# Reading an antibody interface with a DUF7513 protein

The target is a DUF7513 domain-containing protein from Halanaeroarchaeum. Its binding site spans a short helix, neighbouring strands and loops, and the end of the chain shown.

Target: MTNSFLFGIGFRSKTPSFDPDQEIELMVTGKTDEGYIARVGDSILHIEDAPGGAVDTRIRARVIDFDDETHRGTARYIETIGESSF

Starting antibody Fv: VH: EVQLQQSGGELAKPGASVKMSCKSSGYTSTNNFMHWAKQAAGAGLEWIGYINPDIGIIAYNAAFKGKATLAADKSSSTAYMAAAALTSEDSAVYYCARQLDDGYLYWGQGTTLTVSS VL: DVLMTQAPLTLPVSLGDQASISCRSSQALVYSEGNTYLEWYLQKPGQSPALLIYKASNRFSGVPDRFSGSGSGTDFTLKISRVEAEDLGVYYCFQLQKSPYTFGGGTKLEIK

Numbering is sequential along each chain. Binder residues are marked VH or VL, and unmarked residues are the target's. Every structure and outcome here comes from computational prediction, with nothing measured in a laboratory.

Initially, VH Ile55 and VH Ile57 of CDR-H2 cover a hydrophobic patch around Pro16, Phe18, Ile24 and Val40, while VH Ile58 pairs its backbone with Glu25. Each trial mutates the baseline, the best design so far, and is compared with it. Only improvements carry forward.

## The hydrophobic patch and its rim

Trial 1 is VH F33M + VH D101E. VH Phe33 grazes Ser13 and Pro16, and VH Asp101 has no stable contact. The variant is predicted to bind more weakly. The pose shifts, with VH Met33 against Gly10 and VH Glu101 unengaged. A ring may suit VH position 33 better than a flexible chain.

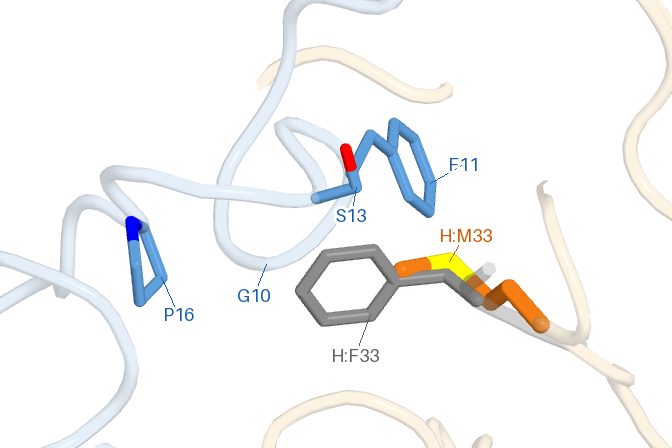
VH F33M is shown with the old side chain gray, the new one orange, and target residues Gly10, Ser13 and Pro16 blue. In every panel, a dashed line is a polar contact in that particular model; the description keeps to bonds found in a majority of the models.

Trial 2 makes VH I57L + VL S99T. VH Ile57 rests on Phe18, Ile24 and Val40; VL Ser99 touches Gln22 and has a backbone hydrogen bond with Asp19. Predicted binding is far tighter, and this becomes the baseline. VH Leu57 keeps the same partners, VL Thr99 adds a hydrogen bond to Asp19, and the shifted pose gives VH Gly56 a backbone hydrogen bond with Arg58. Leucine's different branching may seat the loop better, though either mutation could be responsible.

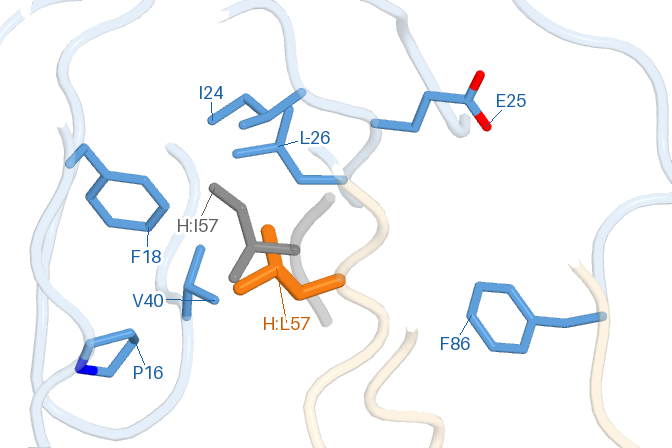
VH I57L is shown beside Phe18, Ile24 and Val40.

Trial 3 introduces VH I55F + VL T99F. VH Ile55 now touches only Val40, while VL Thr99 engages Asp19 and Gln22. The pair is predicted to bind more tightly and is kept. VH Phe55 spans Pro16, Val40 and Gly41. VL Phe99 lies against Asp19 and Gln22, giving up threonine's extra hydrogen bond but retaining the backbone one. The rings plausibly bury more surface.

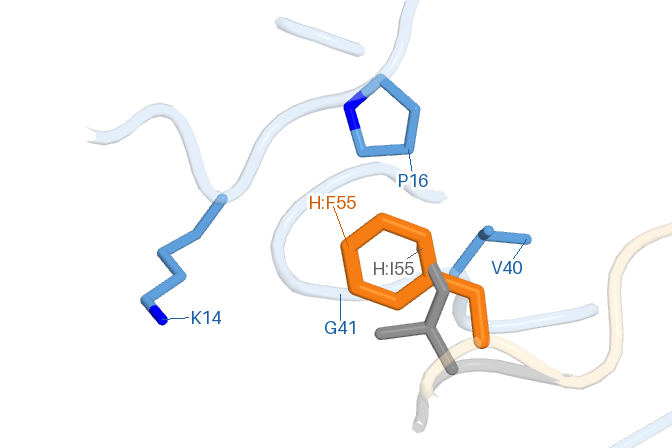
VH I55F appears with Pro16, Val40 and Gly41.

Trial 4 combines VH F33L + VH Y50H + VH G56R + VH L57G. In that order, the old residues graze Pro16, hydrogen-bond to Gln22, bond through the backbone to Arg58, and cover Phe18 and Ile24. This design is predicted to bind far more weakly. It docks differently, with VH His50 on Ile64 and the other new residues only brushing Ile64 through Asp67. Stripping away the leucine side chain probably helps unseat it, but no mutation is isolated.

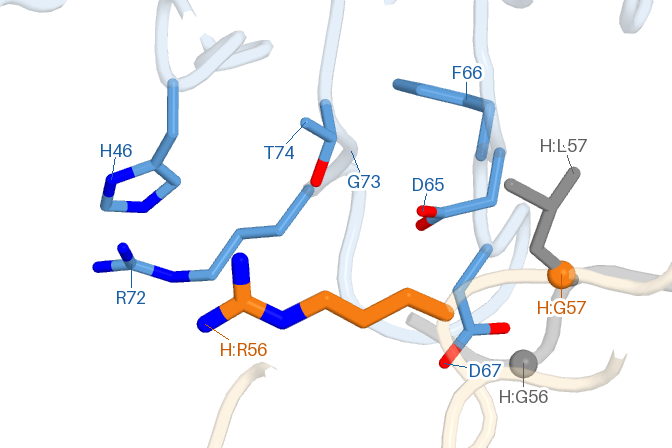
VH G56R + VH L57G are shown near Asp65, Phe66 and Asp67, with the old binder overlaid on the new pose.

## The helix and the chain's tail

Trial 5 is VH T30Y + VH Y50W. VH Thr30 leans on Arg12, and VH Tyr50 hydrogen-bonds to Gln22. Far weaker binding is predicted. VH Tyr30 reaches Phe11, while VH Trp50 only skims Gln22 and Ile24. Backbone bonds from VH Ala72 to Ser85 and VL Phe99 to Asp19 disappear, suggesting that the added bulk displaces the binder.

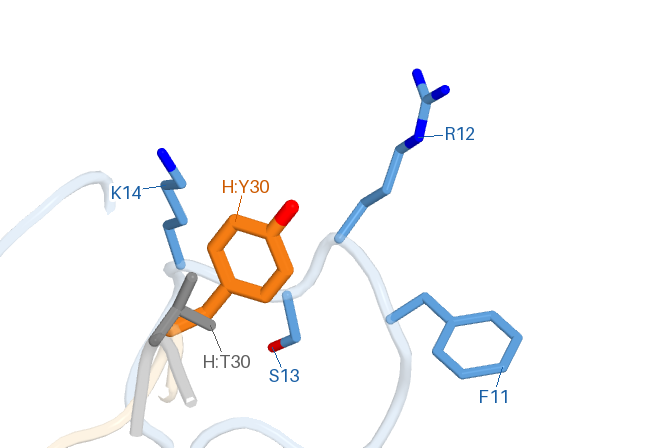
VH T30Y is drawn with Phe11, Arg12, Ser13 and Lys14.

Trial 6 makes VH P53L + VH F55I. VH Pro53 sits on Phe86, and VH Phe55 covers Pro16, Val40 and Gly41. The result is predicted to bind more weakly. Both replacements keep those partners, and new hydrogen bonds form at Ser13, but VH Ala71 and VH Ala72 release Ser85. Losing the tail may outweigh the gains at the helix.

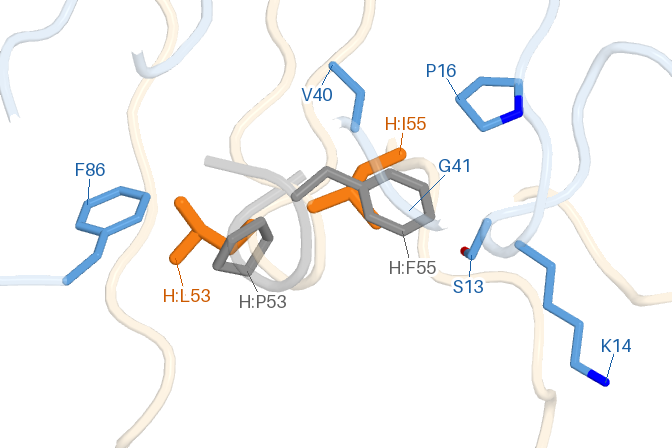
VH P53L + VH F55I appear with Ser13, Pro16, Val40 and Phe86.

Trial 7 combines VH T30S + VH N31D + VH Q99E + VL Y31H. Of the old residues, only VH Thr30 has a steady partner, Arg12. The design is predicted to bind more tightly, and all four mutations enter the baseline. VH Asp31 forms a salt bridge with Lys14, and VH Glu99 another with Arg12; VH Ser30 and VL His31 make no lasting contact. VH Phe33 also settles onto Ser13 and Pro16. Charge complementarity with the basic helix is a likely explanation, though individual shares are unknown.

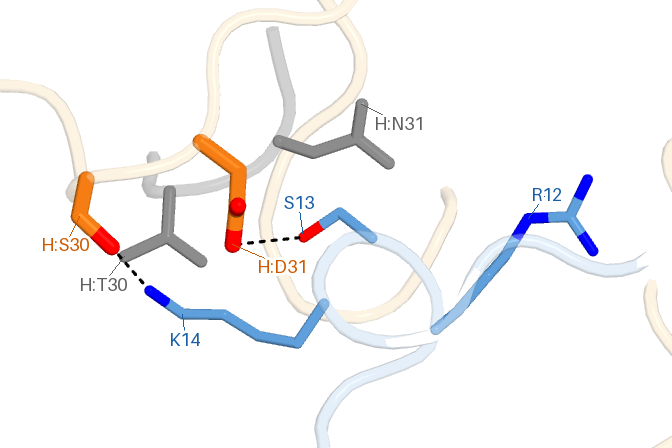
VH T30S + VH N31D are shown beside Arg12, Ser13 and Lys14.

Trial 8 introduces VH S30N + VH F33S + VH L57M + VL Q97E. VH Ser30 is free, VH Phe33 covers Ser13 and Pro16, VH Leu57 contacts Phe18, Ile24 and Val40, and VL Gln97 brushes Asp19. Predicted binding is far weaker. VH Met57 trades Ile24 for Pro16, the other replacements make only glancing contacts, and the Lys14 salt bridge goes. Reduced aromatic packing may contribute, since VH Phe55 also leaves Pro16.

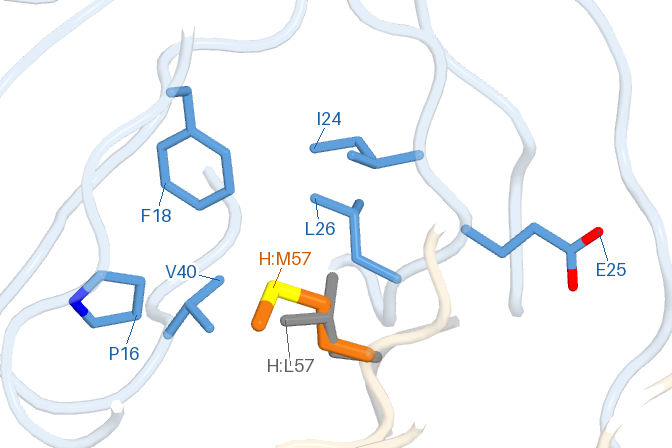
VH L57M is drawn with Pro16, Phe18, Ile24 and Val40.

## CDR-L3 and its neighbours

Trial 9 is VH D102I + VL Y101F. VH Asp102 grazes Phe11, and VL Tyr101 hydrogen-bonds to Arg12. The variant is predicted to bind far more weakly. Neither replacement holds a contact, and the shifted binder loses Ser85. Phenylalanine lacks tyrosine's hydroxyl, a plausible cause, although removing an acid near this basic region could also matter.

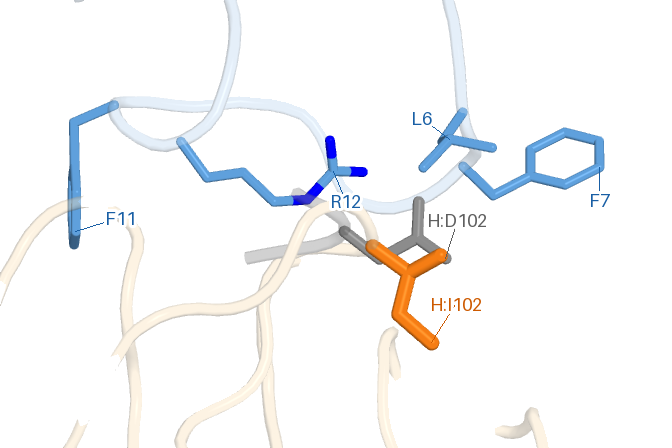
VH D102I appears with Leu6, Phe7, Phe11 and Arg12.

Trial 10 makes VL L96D + VL Y101I. Both old residues hydrogen-bond to Arg12, VL Leu96 through its backbone while also lying against it. Weaker binding is predicted. VL Asp96 meets Phe7 instead, VL Ile101 is unengaged, and both helix salt bridges break as the pose moves. Arg12 seems to need well-placed partners more than extra negative charge.

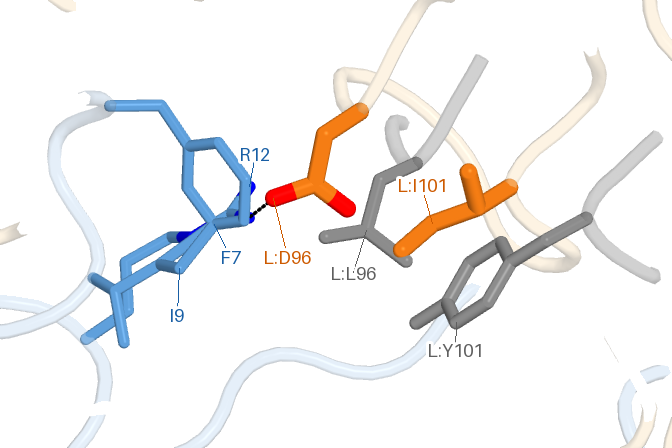
VL L96D + VL Y101I are shown with Phe7, Ile9 and Arg12.

Trial 11 pairs VH D31Y + VL F99Y. VH Asp31 bridges to Lys14, and VL Phe99 lies on Asp19 and Gln22. Predicted binding is essentially unchanged, so the baseline stays. VH Tyr31 rests against Ser13 and Lys14, and VL Tyr99 preserves phenylalanine's contacts. Packing may therefore substitute for the Lys14 salt bridge.

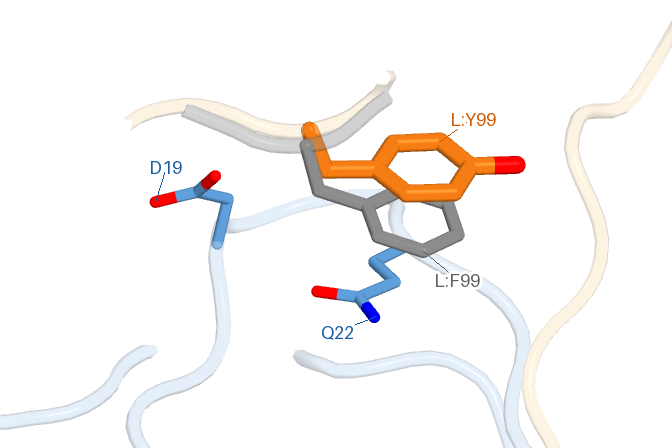
VL F99Y is drawn beside Asp19 and Gln22.

## CDR-H2 and CDR-L3 along the strands

Trial 12 is VH G56S + VL F99W. VH Gly56 has its backbone bond with Arg58, and VL Phe99 covers Asp19 and Gln22. This pair is predicted to bind more weakly. Both positions keep their backbone bonds, but VL Trp99 packs only against Gln22, and the shifted pose loses contacts at Phe11, Lys14 and Ile24. Either larger residue may fit awkwardly.

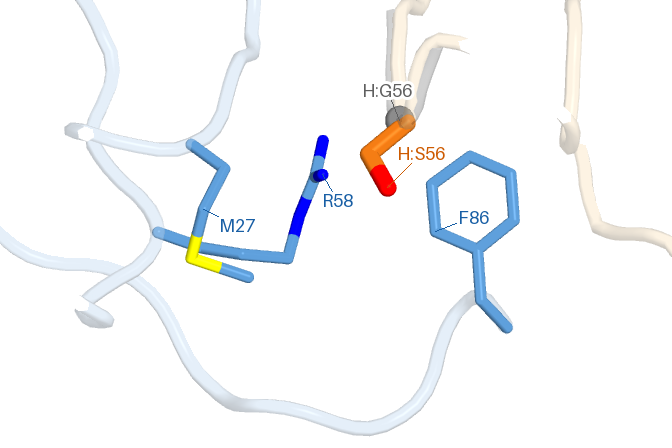
VH G56S appears with Met27, Arg58 and Phe86.

Trial 13 combines VH G56S + VH L57T + VH A59G + VH D101G. The old residues respectively bond to Arg58, cover the hydrophobic patch, skim Gln22 through Ile24, and touch Phe11. The prediction is far weaker binding. VH Ser56 pairs backbones with Met27 and meets Phe86, VH Thr57 retains only Val40, and the new glycines scarcely reach the target. Threonine is probably too small and polar for the patch, and the glycines may loosen their loops.

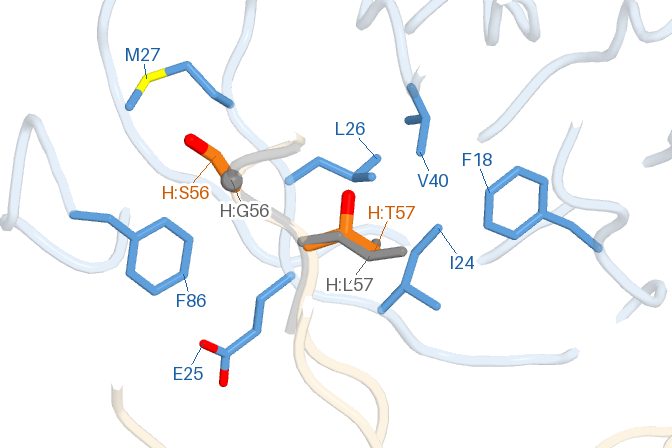
VH G56S + VH L57T are shown with Phe18, Ile24, Met27, Val40 and Phe86.

Trial 14 makes VH E99Q + VL F99S, restoring two starting residues. VH Glu99 bridges to Arg12, and VL Phe99 contacts Asp19 and Gln22. The design is predicted to bind more weakly. VH Gln99 has no stable partner, while VL Ser99 keeps Gln22 and the backbone bond but stops packing against Asp19. The charge, the ring or both appear useful.

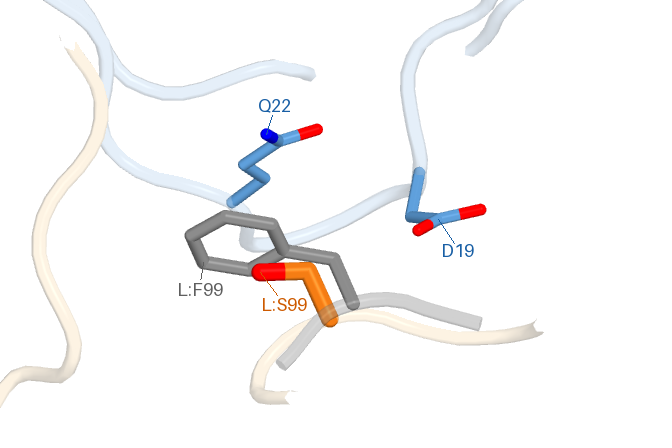
VL F99S is drawn with Asp19 and Gln22.

Trial 15 introduces VH F33H + VH L57M. VH Phe33 rests on Ser13 and Pro16, and VH Leu57 on Phe18, Ile24 and Val40. Binding is predicted to weaken. VH Met57 keeps leucine's partners and adds Pro16, whereas VH His33 disengages. That points toward the more polar histidine, although methionine's flexibility may also carry a cost.

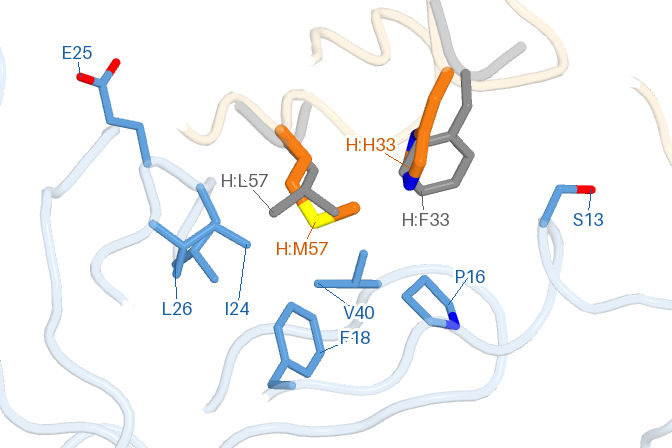
VH F33H + VH L57M appear with Ser13, Pro16, Phe18, Ile24 and Val40.

Trial 16 pairs VH I58Q + VL F99Y. VH Ile58 bonds backbone to backbone with Glu25 and touches Phe86; VL Phe99 covers Asp19 and Gln22. The variant is predicted to bind more weakly. VH Gln58 adds hydrogen bonds to Glu25 and Arg58 but leaves Phe86. VL Tyr99 keeps its contacts and appears tolerated in trial 11, so glutamine is the likelier cause. Its polar bonds may not repay the lost hydrophobic contact.

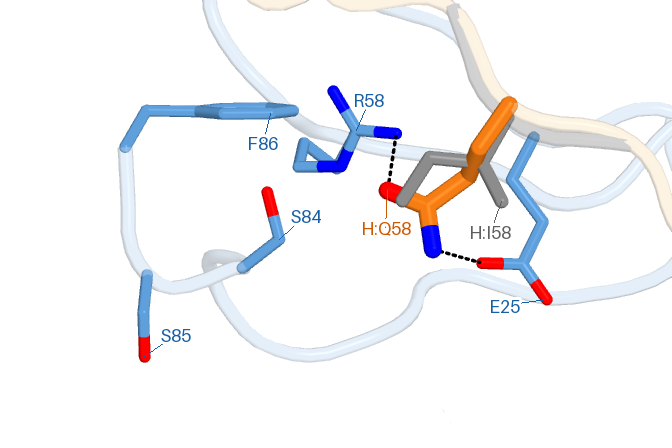
VH I58Q is shown beside Glu25, Arg58 and Phe86.

## The whole interface

The best design comes from trial 7 and is predicted to bind far more tightly than the start, with a confidently modelled interface. It carries VH T30S + VH N31D + VH I55F + VH I57L + VH Q99E + VL Y31H + VL S99F.

Final design: VH: EVQLQQSGGELAKPGASVKMSCKSSGYTSSDNFMHWAKQAAGAGLEWIGYINPDFGLIAYNAAFKGKATLAADKSSSTAYMAAAALTSEDSAVYYCARELDDGYLYWGQGTTLTVSS VL: DVLMTQAPLTLPVSLGDQASISCRSSQALVHSEGNTYLEWYLQKPGQSPALLIYKASNRFSGVPDRFSGSGSGTDFTLKISRVEAEDLGVYYCFQLQKFPYTFGGGTKLEIK

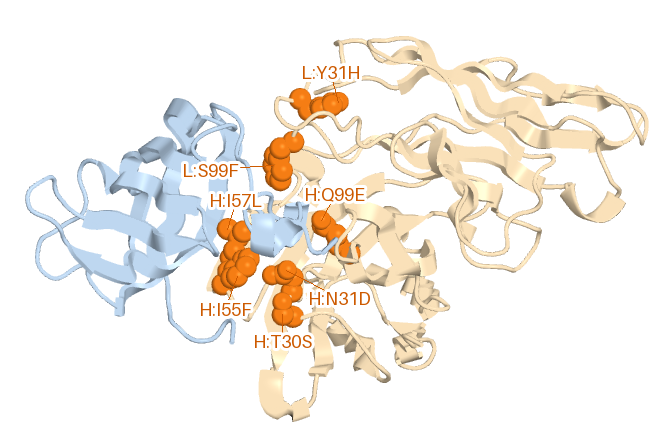
The final complex is shown with the target pale blue, the binder pale orange, and side chains that differ from the start as orange spheres.

The predictions favor a hydrophobic centre: VH Phe33 and VH Phe55 around Pro16, VH Leu57 on Phe18, Ile24 and Val40, and VH Pro53 and VH Ile58 against Phe86. Backbone bonds from VH Gly56, VH Ile58 and VH Ala72 hold Arg58, Glu25 and Ser85 alongside it.

At the rim, they favor acidic VH Glu99 and the hydroxyl of VL Tyr101 facing Arg12, supported by VL Leu96. VH position 31 appears to accept aspartate or tyrosine beside Lys14, and VL position 99 phenylalanine or tyrosine over Asp19 and Gln22.

They disfavor small or polar residues at VH positions 33 and 57, added bulk at VH positions 50 and 56, and changes that release Ser85 or Arg12. Because every trial changes several residues, each of these preferences remains an inference.